# A minibinder for a Halorussus universal stress protein

The target was a universal stress protein from Halorussus, or possibly one domain of it. The binding site spanned several helices and loops and a short stretch of strand, mixing acidic side chains with aromatic and aliphatic ones.

Target sequence: MNVLIPVRFPLTDRNKRALERALSLIDDDPMALVTVLHLNSYPDDERVTRRDLRTVVEREYGDVRADYITRDGFLIEEAVLEEASREEITHVVISEARRRKWVDSLLELLDVSVDIESYLRANLDIELVVVP

Starting binder, 89 residues: HRVRFPPGVTLAHLARHLRYLASRLEYYERRRARILARGAGSARARRRIRKIEALMELVQRYDPASARIRELYEARARAQGVDPDEALR

Predicted structure:
Amino acid sequence: MNVLIPVRFPLTDRNKRALERALSLIDDDPMALVTVLHLNSYPDDERVTRRDLRTVVEREYGDVRADYITRDGFLIEEAVLEEASREEITHVVISEARRRKWVDSLLELLDVSVDIESYLRANLDIELVVVP
Amino acid sequence: HRVRFPPGVTLAHLARHLRYLASRLEYYERRRARILARGAGSARARRRIRKIEALMELVQRYDPASARIRELYEARARAQGVDPDEALR
């Protein structure tokens, strides 16, 4: 079992609830792990590294069975679907079915929207867990 | 006539968005072509092609907006006294 979870940096309260769900999924299997994904989407933010992600997760939860990855891009549903194409990923856990606010503002102006959860449910061939 | 800017959208957001769409479509087209060149007879190859096509479709949903995004980008660059071509570099 390998559970992919996208997170913001620093972790939001929603990210923490979703990450706790992901960690509970792997708790009983010592061979299972969580893959924590962060999308570096803009020049406004300092680039987040895999070490930065590890630091904040370990500060909150101690040592956990996790891998950490970063990607560049804008569309979290794109990043998730692309990473979930890796054969070792068996589950996706998401907590944030929202785009960044500036993306929402632009999409509202353009009258174009994609519901992140609906897109992933239509196109993932593995289990999707949505945490409120 | 003044162009109204969406709140929280910067010139850098618009410039990166313009570059992003074209680069991602080209990338997915190259990946799709490589898989097809090796033979798309297996179920695994067909699943990978379908996922690439889903990713292309996602990016293409934003493509009709590119002309409007370019208008916003040029208007904002002029309002800031920035050469639009330089800001895209």

Every structure and outcome here came from computation, and none was measured in the laboratory. At each step, a script changed the best design so far, the incumbent, and the variant was compared with it. Target residues are labelled as such; all others belong to the binder.

## The two contact helices

At the start, an N-terminal loop and helix 1 lay against target Y42, F74 and W102, with helix 1 continuing past target E78 and E82. Helix 2 ran from target E87, past Y119, to L110.

Step 1, L55H+Y62I, sharply decreased predicted affinity. Both positions were in helix 2, where L55 had packed against target E78, L81 and E82, while Y62 had touched target L75, L107, V112 and V114 and hydrogen-bonded to target R99. The variant could not be placed reliably. Histidine is more polar than leucine and isoleucine is shorter than tyrosine, so either might have spoiled the packing.

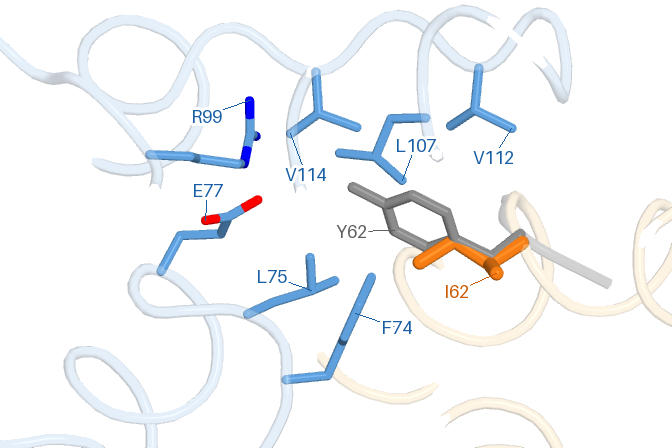
Y62I near target L75, R99, L107, V112 and V114, with the old side chain gray, the new one orange and target residues blue. Throughout, dashed lines are the polar contacts of just the one model drawn; a bond that most other predictions lack is treated as absent in the text.

In step 2, T10L+A12I+R16L+Y28K was predicted to bind far worse, and no dependable binding arrangement emerged. Loop residue T10 and helix 1 residue A12 had made little contact. Further along that helix, R16 had rested on target Y42, P43 and F74, and Y28 had packed against and hydrogen-bonded to target E78. Lysine's charge might seem suited to that glutamate, but its effect could not be separated from the others.

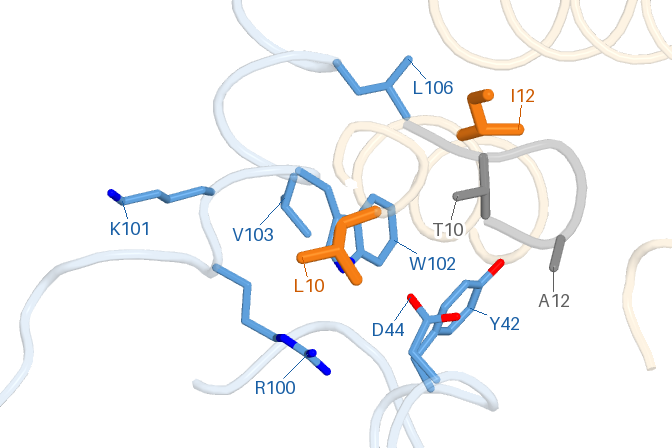
T10L and A12I overlaid on the earlier design's pose, near target Y42, D44, W102 and L106.

Step 3 combined L14Y+R44H+L58K+Y62D and was predicted to destabilize the complex greatly. L14 had touched target L106, R44 had formed a salt bridge with target E87, and L58 had nestled among target L75, E77, E78, V114 and Y119. The variant's position was uncertain. Putting charges at both 58 and 62 may have been costly, since charged groups lose favorable contact with water when packed against nonpolar surface.

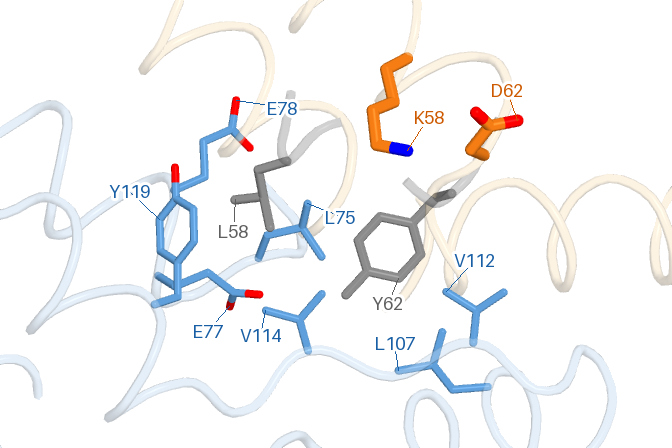
Y62D and L58K superimposed on the earlier pose, near target L75, E77, E78, V114 and Y119.

## Helix 1 beside the target's aromatic residues

With A12S+H13F, step 4 increased predicted affinity and gave a new incumbent. H13 had touched target Y42 and W102, whereas F13 reached target Y42, P43, F74 and L106. S12 made no persistent contact, and Y28 gained a hydrogen bond to target E82. A nonpolar ring plausibly suited this patch better than histidine, although neither change was tested alone.

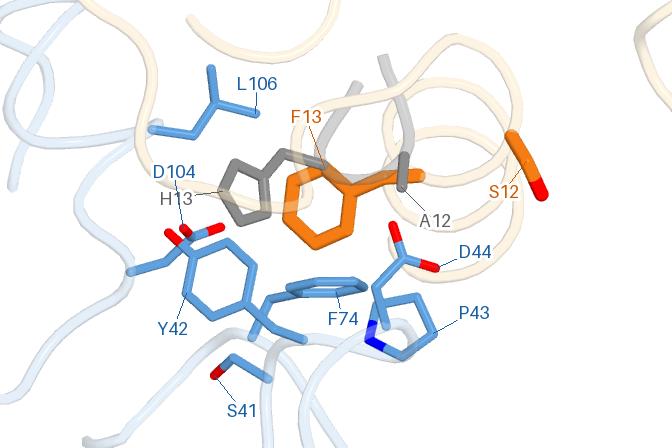
H13F and A12S with target Y42, P43, F74 and L106.

F13S+H17M, in step 5, was predicted to bind better still and became the incumbent. S13 gave up the phenylalanine's contacts and touched only target W102. In the next helical turn, H17 had packed on target F74 and L106, and M17 kept just F74. The shrinking contacts did not explain the gain. Flexible, nonpolar methionine may have fitted F74 better, and a large residue at 13 was evidently not essential.

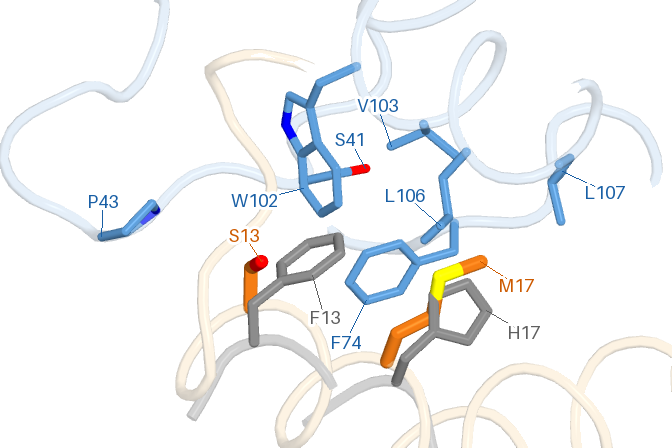
H17M and F13S with target F74, W102 and L106.

## Helix 2 and the neighboring face of helix 1

Step 6, S13G+L58Q, was inferior by the score. G13 only grazed target F74 and W102. L58 had packed against target E77, E78 and Y119; Q58 kept Y119 and hydrogen-bonded to E77, but no longer packed on the glutamates. The new bond may have been a poor trade for leucine's nonpolar surface, or glycine may have loosened helix 1.

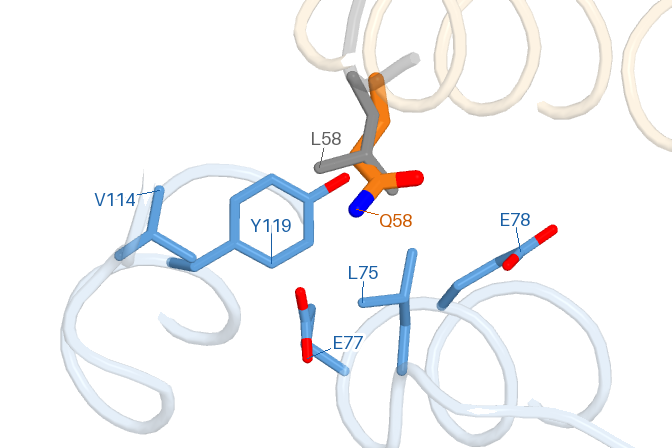
L58Q with target E77, E78 and Y119.

Predicted affinity fell steeply in step 7 with Y28D+K51R+E57R+Y62E, which yielded no reliable model of the complex. K51 had touched target L81 and paired with target E82, while E57 had hardly reached target Y119. Y28 and Y62 had hydrogen-bonded to target E78 and E77, respectively. Replacing both tyrosines with acids removed their rings and probably introduced repulsion, though the arginines could also have contributed.

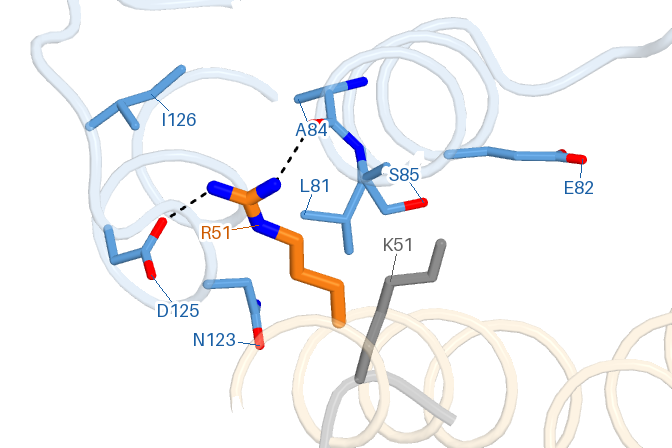
K51R near target L81, E82, S85 and D125.

Step 8, S13H+M17H, was predicted to bind much worse. It restored both starting histidines in helix 1. H13 added target Y42 to the W102 contact made by serine, but H17 scarcely reached target F74, against which methionine had packed. Together with step 5, this favored the serine and methionine pair without showing which mattered more.

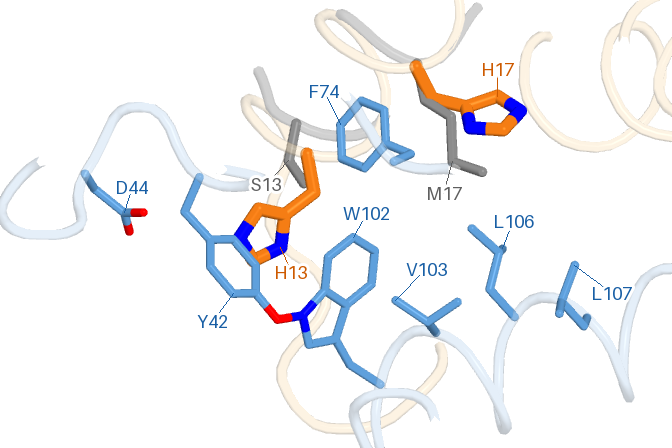
M17H and S13H with target Y42, F74 and W102.

In step 9, R61A+Y62K left predicted affinity about the same, and the incumbent stayed. A61 lost arginine's contact with target V114. K62 gave up tyrosine's contacts with target E77 and V114, but still packed on target L75 and hydrogen-bonded to the backbone of target V112. Lysine's long hydrocarbon stem may have partly replaced the ring, so position 62 did not strictly need an aromatic residue.

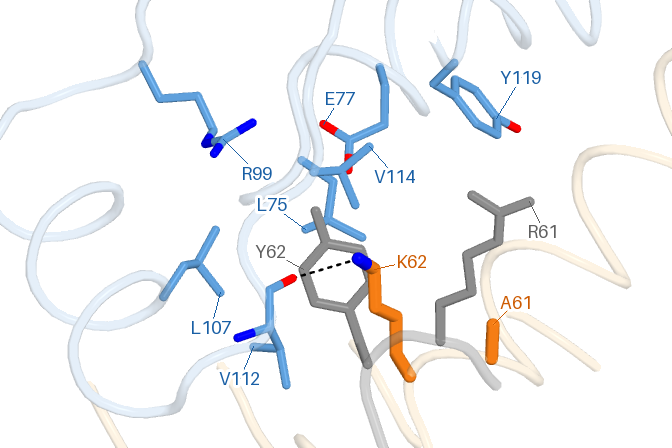
Y62K and R61A with target L75, E77, V112 and V114.

## The acidic ridge and the leucine patch

Y20H alone, in step 10, was predicted to stabilize the complex and became the incumbent. In the middle of helix 1, histidine kept tyrosine's packing on target F74 and its hydrogen bond to target E78, but lost target G73. Nearby, R24 gained a salt bridge with target E82 and Y27 gained hydrogen bonds to target E82 and R86, although R31 lost its E82 salt bridge. The smaller ring may have let this helix settle more favorably.

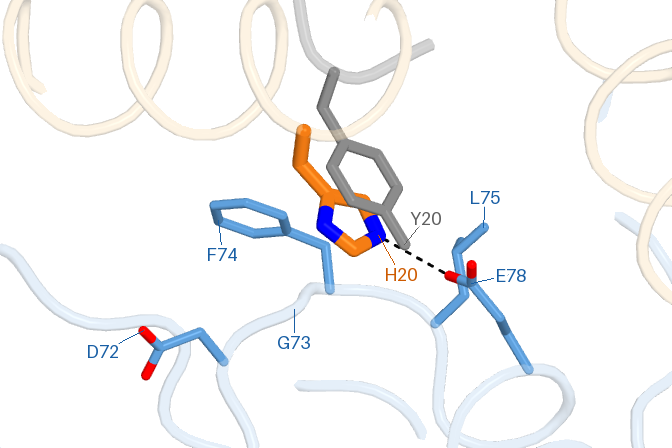
Y20H with target G73, F74 and E78.

Step 11, Y27S+R31D, decreased predicted affinity. Y27 had hydrogen-bonded to target E82 and R86, and R31 to target S85, including its backbone. Neither replacement held a contact, and R44 and R47 lost their salt bridges to target E88. Aspartate removed the like-charge pairing of R31 with target R86, but both new side chains were probably too short to bridge the gap.

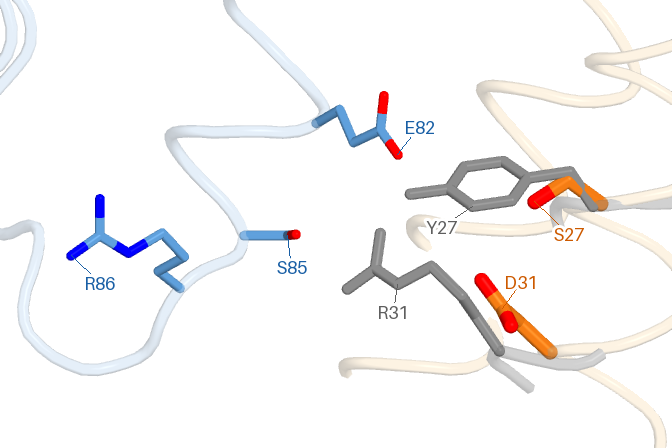
R31D and Y27S with target E82, S85 and R86.

Y27D+R68W was predicted to bind worse in step 12. D27 lost the tyrosine's hydrogen bonds and brought an acid to a position that had faced target E82. In helix 2, R68 had packed on target L110 and hydrogen-bonded to its backbone; W68 touched target L106 instead. The binder shifted, rearranging its N-terminal contacts. Lost polar bonds at either position could have outweighed the new packing.

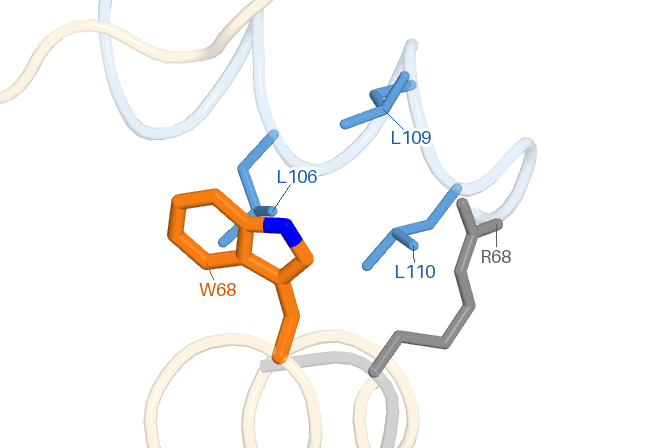
R68W with target L106, L109 and L110.

Step 13, R16L+H20Y+Y62F+A65I, was superior by the score and became the incumbent. In helix 2, A65 had touched only target V112, whereas I65 reached target F74, L107, L110 and V112. F62 lacked tyrosine's hydrogen bonds to target E77 and R99 and packed on target L75 and E78. L16 rested on target Y42, giving up arginine's salt bridge with target D44 but also its proximity to positive target R47. Y20 returned, touching target Y42 and G73 and keeping the E78 hydrogen bond.

The binder shifted, and F5 settled against target P43 and W102. Isoleucine filling a nonpolar patch was a plausible source of the gain, but no change was isolated. R16L had also appeared in step 2, and H20Y reversed step 10, a reminder that a group's outcome need not describe each member.

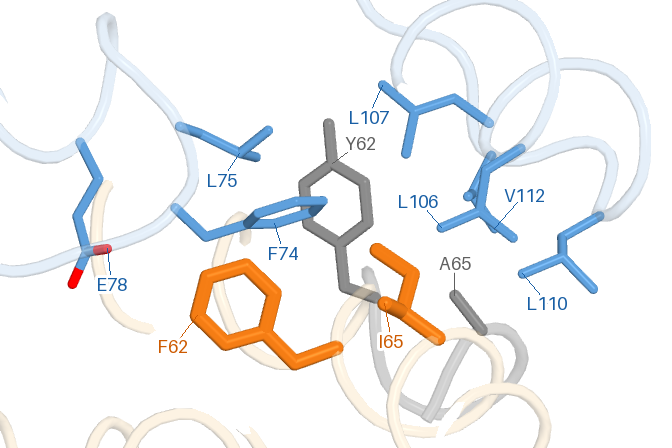
Y62F and A65I with target F74, L75, L107, L110 and V112.

## Around target Y119 and D125

In step 14, A54N caused a large decrease in predicted affinity. A54, in helix 2, had packed on target N123 and made a backbone hydrogen bond to target Y119. Asparagine only brushed both. The binder moved, and F5 lost target P43 and W102. Alanine's small size probably allowed a close approach that asparagine obstructed.

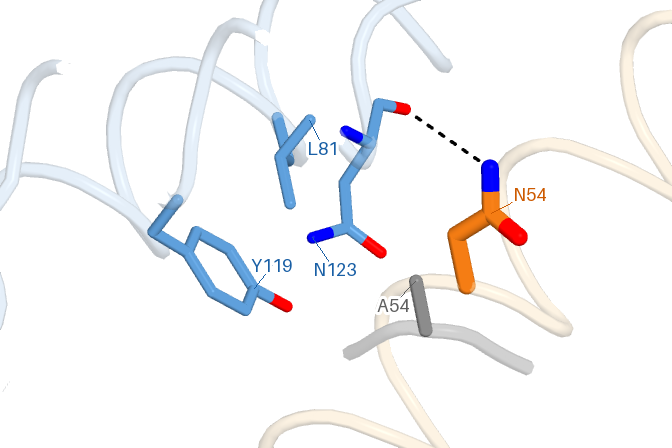
A54N with target L81, Y119 and N123.

L58D, in step 15, was predicted to destabilize the complex severely, and the variant had no trustworthy placement. Leucine had packed on target E78 and Y119. Aspartate offered little nonpolar surface and would have put a negative charge beside E78. This single change supported a preference for nonpolar packing at 58, consistent with the earlier variants carrying lysine or glutamine.

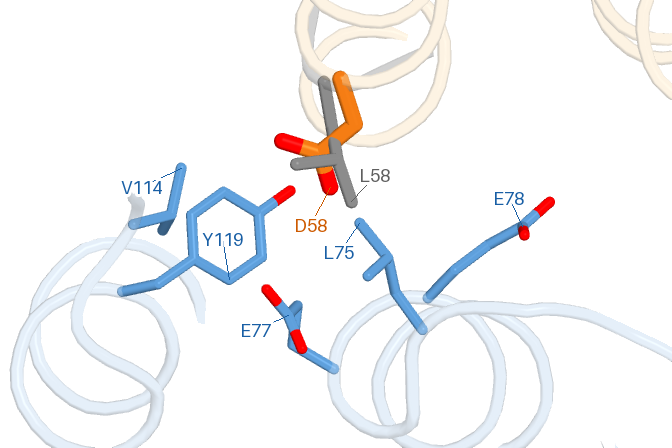
L58D laid onto the earlier pose, near target E77, E78 and Y119.

Step 16, L16W+K51Q, was far inferior by the score. W16 added target G73 and F74 to leucine's Y42 contact. K51 had packed along target L81, A84 and S85 and formed a salt bridge with target D125; neutral Q51 kept only S85. V3 and F5 also lost contacts. The missing charge pair, crowding by tryptophan, or both could have been responsible.

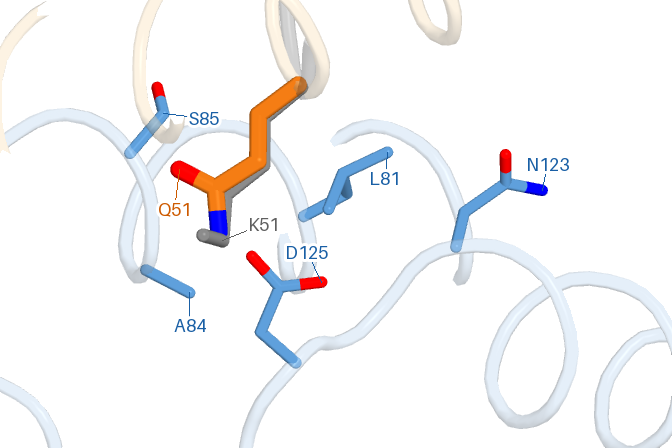
K51Q with target L81, A84, S85 and D125.

With V3G+A54V+V59H+P64Y, step 17 was predicted to bind far worse. G3 lost valine's packing on target W102 and L106. V54 touched target L81 and N123, but lacked the backbone bond to target Y119. Positions 59 and 64 made little contact before or after. The binder shifted, and the result fitted a need for a small residue at 54, though the weakened N-terminal contacts offered another explanation.

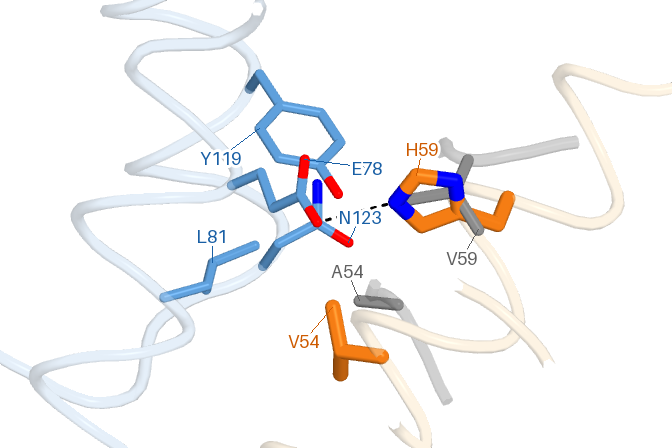
A54V and V59H with target E78, L81, Y119 and N123.

## What this target wants from a binder

The best design came from step 13 and was predicted to bind far better than the start, with a confidently modelled interface. Its net changes were A12S+H13S+R16L+H17M+Y62F+A65I.

Final sequence: HRVRFPPGVTLSSLALMLRYLASRLEYYERRRARILARGAGSARARRRIRKIEALMELVQRFDPISARIRELYEARARAQGVDPDEALR

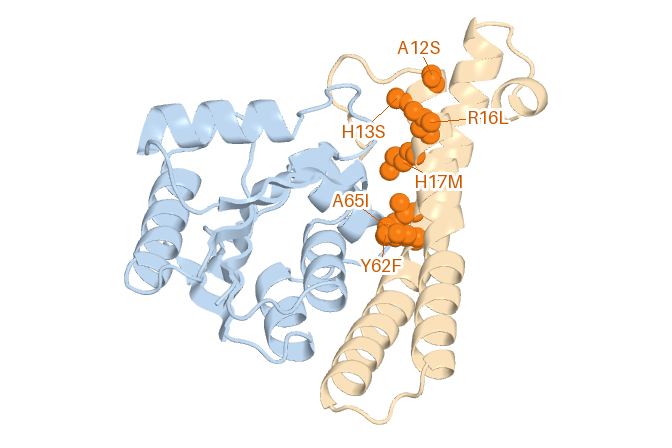
The final complex, with the target pale blue, the binder pale orange and side chains that differ from the start as orange spheres.

The predictions favored nonpolar cover for the target's aromatic and leucine-rich surfaces. V3, F5 and P6 gathered around target W102, L16 and M17 met target Y42, and M17 and I65 met target F74, with I65 also reaching target L107, L110 and V112. Serine at 13 was favored alongside methionine at 17. Position 62 accommodated tyrosine, phenylalanine or lysine against target L75, although the latter two were tested only in combinations.

Along the acidic ridge, the predictions favored side chains able to reach target E78 and E82 with hydrogen bonds or positive charge: tyrosine or histidine at 20, arginine at 24, and tyrosines at 27 and 28. R31 reached target S85, R44 and R47 paired with target E88, and K51 paired with target D125. Most of these roles rested on modelled contacts or grouped changes.

The clearest single-change evidence favored keeping alanine at 54 and leucine at 58, both beside target Y119. The predictions argued against enlarging 54 or making 58 polar and, less directly, against restoring both histidines at 13 and 17, shortening 27 and 31, or placing acids at 27, 28 or 62.